Side-chain edits in a minibinder against a LuxR-type helix-turn-helix protein

The target was an HTH luxR-type domain-containing protein from Actinomycetes, with the sequence: MRAVIAETADPPREREVLGLMAEGRSNAGIAQALVVSESAVAKRINNIFAKLDLPVVDADHRRVLAVLRFLGASRA

The starting design was a 73-residue minibinder: MLSEEVKVVIKVLLEIARDKLKDGASEEDTIAKMFSLLDAHKDELGMNDELLEEAKREFVEAFREFVREYRAQ

A model of the two together, with the target as the first chain:
């Protein structure tokens, strides 16, 4: 239920998190910008990774992949 | 001249690298990991060998500046 809600509920919030990631912000910096906990940011980022169907690679690589997808979607 | 897309990726890599250093990873292992991510995406980012080396240099210069500041605290 909550995972489905995260998938369907708030694409603008997901784009907001991705934009802050693309600025090179830490999860703590994103949490401060959005006035939420770091754990809420981490959970949101994991839901974004699941929604993007990213390959099974480590979290560092996934963060880069998520940002690249965001940049590609923002251009053409 | 590095594209804006490459500059964004470097910012993301710097954040990952800073977190790894704070978590106790070695400076050199961290650099090697970040270089591997640039290598993995060089074609998608439109980088030839010259631009790839420029991106690596920009990353390392910024990261080693952070390492110096972090260790001075």
């Amino acid at each position: 239920m909550r995972a489905v809600i995260a998938e369907t509920a708030d694409p603008p919030r997901e784009r907001e998190v991705l934009g802050l990631m693309a600025e090179g912000r830490s999860n703590a910096g994103i949490a401060q910008a959005l006035v939420v906990s770091e754990s809420a940011v981490a959970k949101r980022i994991n839901n974004i990774f699941a929604k993007l169907d990213l390959p099974v690679v480590d979290a560092d690589h996934r963060r880069v992949l998520a940002v690249l997808r965001f940049l590609g979607a923002s251009r053409a | 001249m590095l594209s804006e897309e490459v500059k964004v990726v470097i910012k993301v890599l710097l954040e990952i690298a800073r977190d790894k250093l704070k978590d106790g990873a070695s400076e050199e292992d961290t650099i090697a990991k970040m270089f591997s991510l640039l290598d993995a995406h060089k074609d998608e980012l439109g980088m030839n060998d010259e631009l790839l080396e420029e991106a690596k240099r920009e990353f390392v210069e910024a990261f080693r500046e952070f390492v110096r500041e972090y260790r001075a605290q």

The site comprised a helical stretch of the target at M21 to E23, the loop from G24 to S26, the loop residue D58, and a helical surface from D60 to R75. On the binder's first helix, V8, V9 and V12 covered a nonpolar patch formed by target A22, V67, L68 and L71. Binder E15 lay along the G24 loop and I16 against target D60 and R63, while L37 and H41 on the second helix met target H61. Salt bridges joined binder E5, K20 and K33 to target R75, D60 and D58, respectively.

All structures and changes in binding were computed, and none was confirmed by measurement. Each mutant was made from, and compared with, the best binder so far, called the working design.

The first mutant carried V9→I and E15→D, and predicted binding rose. I9 rested on target L68 as valine had. The shorter D15 gave up packing on target R25 but gained a hydrogen bond to the S26 backbone and a salt bridge with R63, while binder H41 lost some packing. A better-placed carboxylate probably explained the gain, although neither edit was tested alone. Both entered the working design.

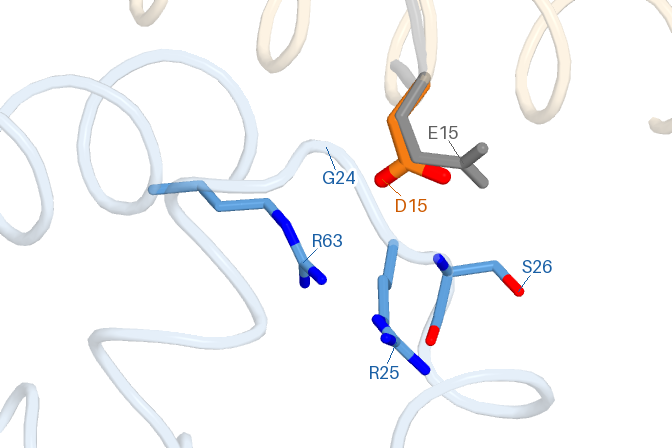
E15→D beside target G24, R25, S26 and R63, with the old side chain gray, the new one orange and target residues blue. The close-ups each come from a single predicted structure, whose polar contacts are dashed; only those that persist from model to model count as bonds in the text.

Under L37→I, H41→Y and L45→I, computed affinity moved downward. I37 reached target D60 and V64 as well as H61, Y41 added packing on H61 and L65, and I45 stayed on L68. Binder K33 also gained a salt bridge to target D60. These richer contacts did not explain the loss, and the edits were discarded.

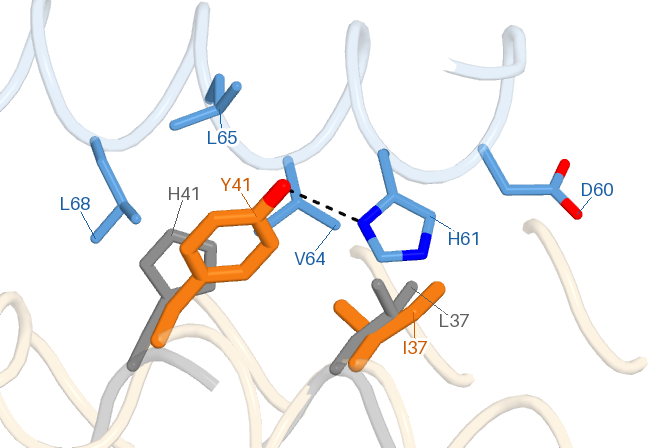
H41→Y and L37→I with target D60, H61, V64, L65 and L68.

Together, V6→A, K20→H and H41→Y disfavored binding in the model. Position 6 had no lasting contact with the target in either form, and Y41 spread onto target V64 and L65. H20 replaced the salt bridge to target D60 with a hydrogen bond and packing, but binder K33 took up that charge pairing. No clear cause emerged, and the working design stood.

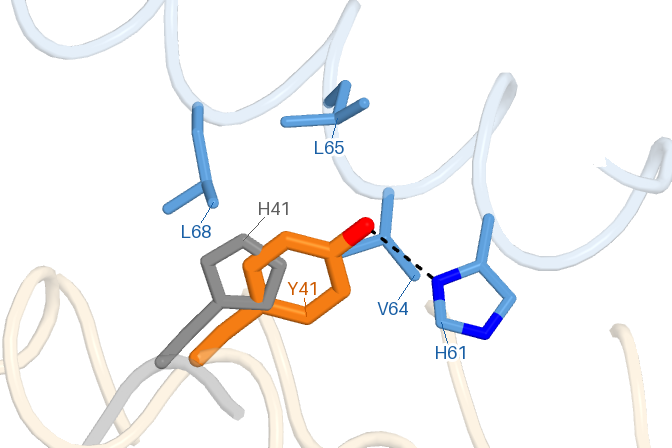
H41→Y with target H61, V64, L65 and L68.

In the mutant with E5→Q, V12→W and L37→M, the predicted hold on the target was far weaker. The binder could not be placed reliably, so its new contacts were unknown. V12 had fitted against target A22 and V67, where an indole may have been too bulky, and Q5 lacked the charge that had paired with target R75.

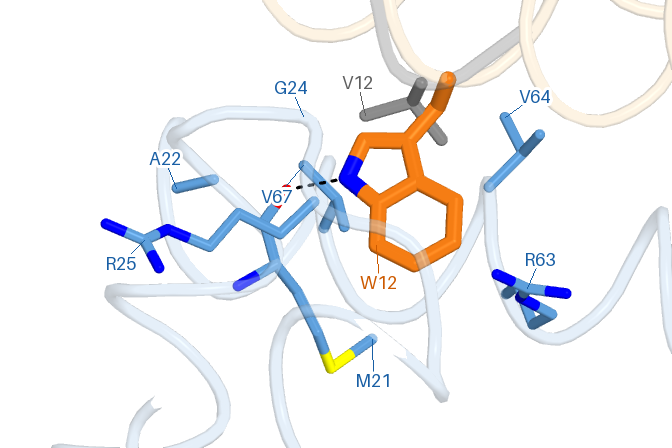
V12→W among target residues including A22, R63, V64 and V67.

Against the working design, the combination of E5→Q, V8→L and R18→E lost heavily on predicted affinity. No dependable binding geometry emerged. Binder R18 had only grazed target G24, so likelier causes were the missing charge opposite target R75 or crowding by leucine at A22 and L71.

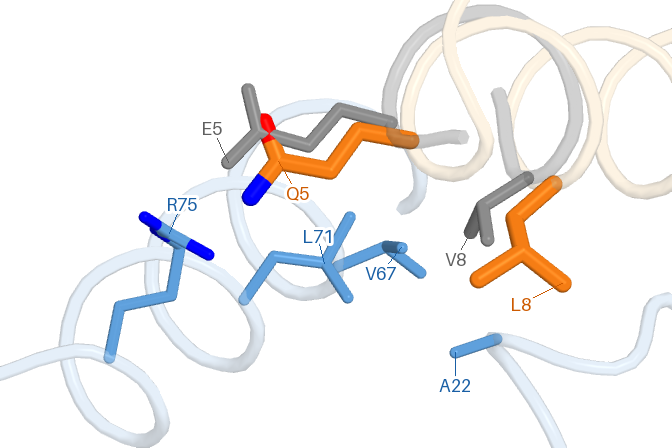
V8→L and E5→Q with target A22, V67, L71 and R75.

When V8→W, D15→Q and L37→H were tried, modelled binding dropped sharply. The arrangement of the complex was uncertain. Tryptophan may have overfilled the space valine occupied, glutamine could not form a salt bridge with target R63, and histidine replaced a nonpolar partner of target H61.

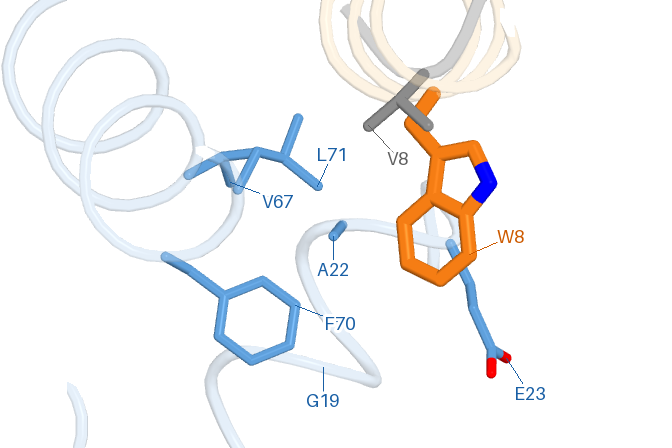
V8→W among target residues including A22, V67, F70 and L71.

Under I9→M, H41→Y and E44→M, expected affinity moved far downward. Binder I9 and H41 had packed against target L68, with E44 at its fringe. Reshaping all of them at once may have spoiled the fit around that leucine, but there was no trustworthy pose to confirm this.

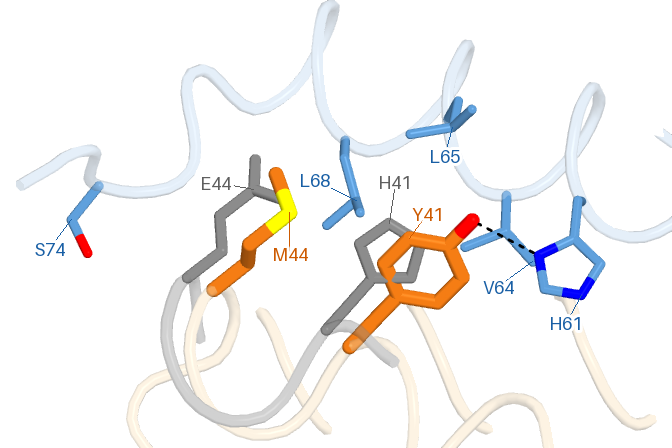
H41→Y and E44→M with target H61, V64, L65, L68 and S74.

E5→Y, V8→R and K11→Y, along the binder's first helix, strongly disfavored predicted binding. Y5 traded the salt bridge with target R75 for packing and a hydrogen bond to the G72 backbone. R8 kept target L71 but lost A22, and Y11 only brushed target E23, where lysine had packed. The lost charge pair and a long cation on a nonpolar patch were both plausible costs.

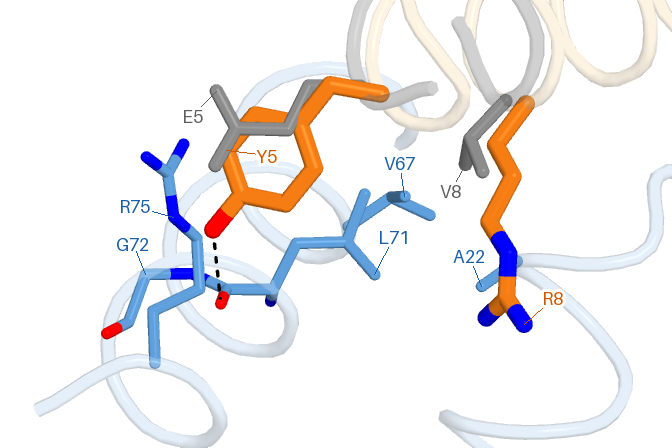
E5→Y and V8→R with target A22, V67, L71, G72 and R75.

In the mutant with K11→R and H41→Y, the computed hold was much weaker. R11 merely skimmed target A22, E23 and G24, whereas lysine had rested on E23. Y41 kept the hydrogen bond to target H61 and packed more widely. Loosening at position 11 may have contributed, but the contacts did not account for so large a loss.

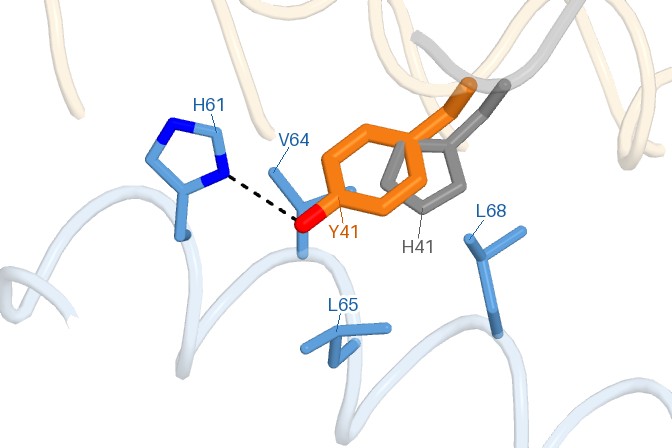
H41→Y beside target H61, V64, L65 and L68.

Against the working design, D15→N with L37→V lost by a wide margin on modelled affinity. N15 hydrogen-bonded to the backbone of target G24 instead of S26 and made no salt bridge with R63. V37 added target V64, but binder V12 left target A22 and binder H41 left target L68. Since asparagine is close to aspartate in size, the missing charge was a likely factor.

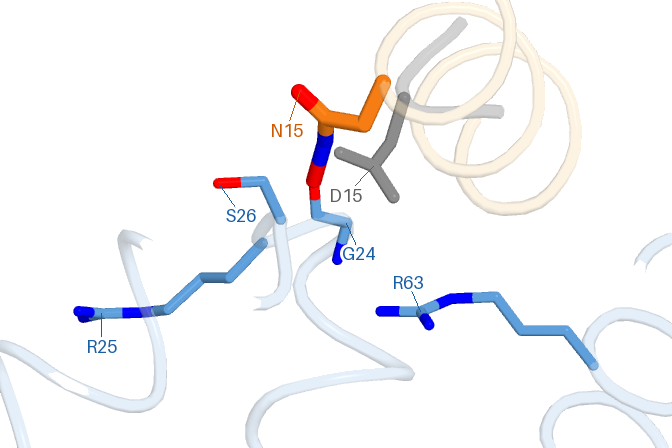
D15→N with target G24, R25, S26 and R63.

When V12→K and K20→H were tried, predicted binding fell steeply. The model settled on no convincing complex. Burying lysine against target A22 and V67 would be costly, since its charge must shed water, and histidine may also have forfeited the salt bridge to target D60.

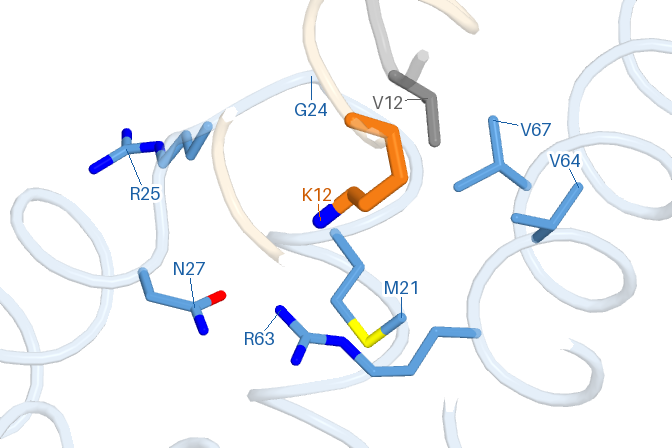
V12→K among target residues including M21, R63, V64 and V67.

Under D15→N and K33→Y, computed affinity moved sharply downward. N15 still lay against target G24 and S26, but without the backbone hydrogen bond or the R63 salt bridge. Y33 exchanged the salt bridge with target D58 for hydrogen bonds to D58 and D60. Binder V12 and H41 again lost packing. Neutral groups appeared to be poor substitutes for these charges, and the working design remained that of the first mutant.

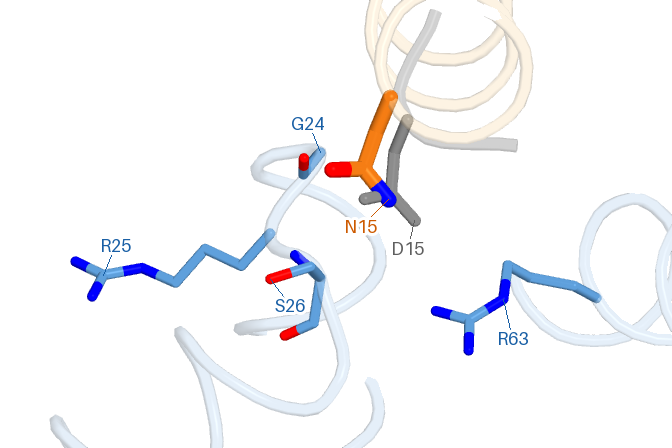
D15→N beside target G24, R25, S26 and R63.

V8→F, I9→T and K20→N within the binding region greatly disfavored binding, according to the model. No reliable pose was found. Phenylalanine may have crowded target A22 and L71, threonine offered less nonpolar surface to L68, and asparagine had no charge for D60.

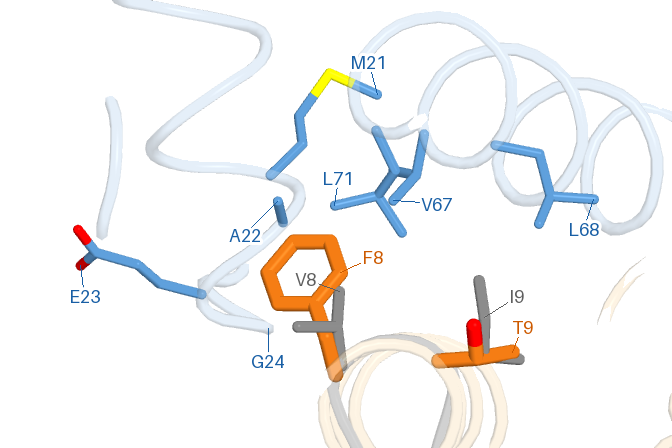
V8→F and I9→T, with the mutant laid onto the earlier design's pose, near target residues including A22, V67, L68 and L71.

In the mutant with V8→S, K20→H and L37→I, the predicted hold on the target was stronger. S8 made only glancing contact with target A22 and L71, while binder I9 extended onto target V64 and V67. H20 packed against and hydrogen-bonded to target D60, whose salt bridge passed to binder K33. I37 added target D60 and V64 to its contact with H61. A smaller residue at position 8 may have let the helix settle, but H20 and I37 had each appeared in losing mutants, and the gain could be assigned only to the combination. All three edits joined the working design.

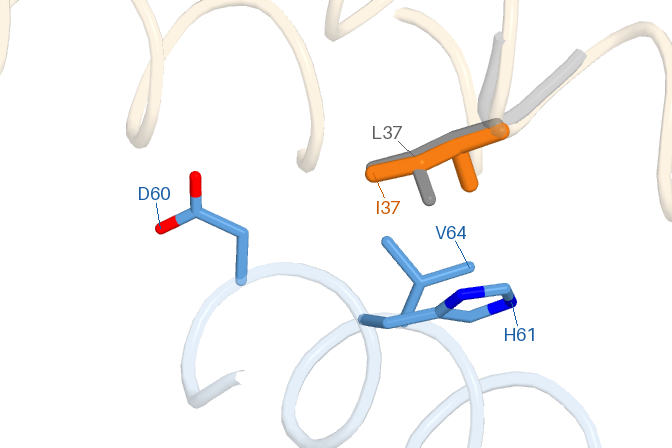
L37→I with target D60, H61 and V64.

Against this working design, the mutant with D29→A, H41→Y and E44→Q roughly tied on predicted affinity. Position 29 still had no stable target contact, and position 44 remained at the edge of target L68. Y41 kept the hydrogen bond to target H61 and added V64 and L65 without evident benefit. The edits were not kept.

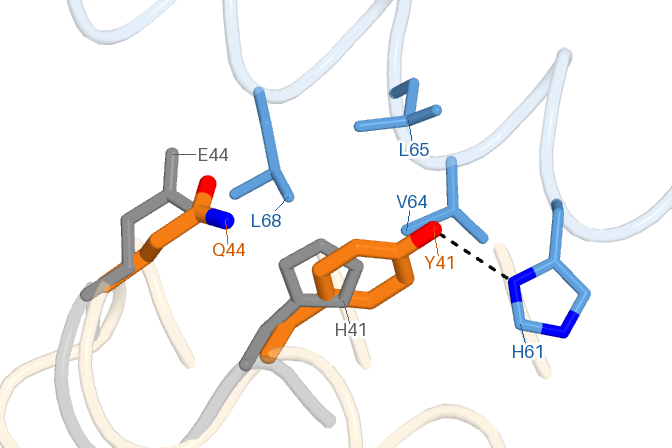
H41→Y and E44→Q with target H61, V64, L65 and L68.

When E5→Y and D15→Y were tried, modelled binding dropped greatly. Y5 packed against target L68, L71 and R75 and hydrogen-bonded to the L68 backbone, while Y15 lay on target G24, S26 and R63. The salt bridges to these arginines were gone, as was the S26 hydrogen bond, and aromatic packing apparently could not replace them.

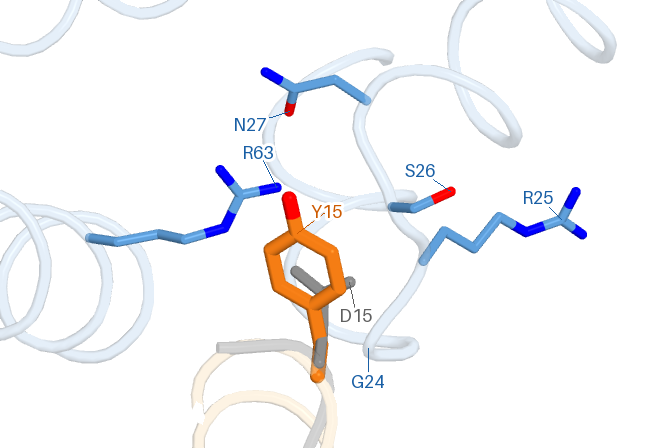
D15→Y with target G24, R25, S26, N27 and R63.

The best design overall carried V8→S, V9→I, E15→D, K20→H and L37→I. It had a confidently modelled interface and was predicted to bind better than the start. Its sequence was: MLSEEVKSIIKVLLDIARDHLKDGASEEDTIAKMFSILDAHKDELGMNDELLEEAKREFVEAFREFVREYRAQ

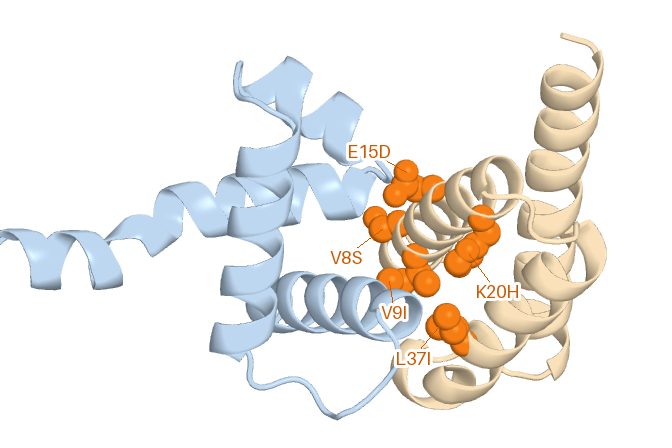
The final complex, with the target pale blue, the binder pale orange and side chains that differ from the start as orange spheres.

For this target, the predictions favored a compact nonpolar center flanked by complementary charges, although edits always came in groups and each preference remained an inference. Binder I9, V12, I37 and L45 supplied aliphatic packing across target A22, V64, V67 and L68, with I16 against target D60 and R63. Around them, the favored pattern was glutamate at binder position 5 for target R75, aspartate at 15 for R63 and the S26 backbone, lysine at 33 for D58 and D60, and lysine at 11 against E23. Histidines at 20 and 41 provided hydrogen bonds to target D60 and H61.

The predictions argued against side chains larger than valine at binder position 8, bulk or charge at 12, and loss of the acids at 5 and 15. Tyrosine at 41 never featured in an improved mutant despite its wider packing, so added contact alone was a poor guide to predicted affinity.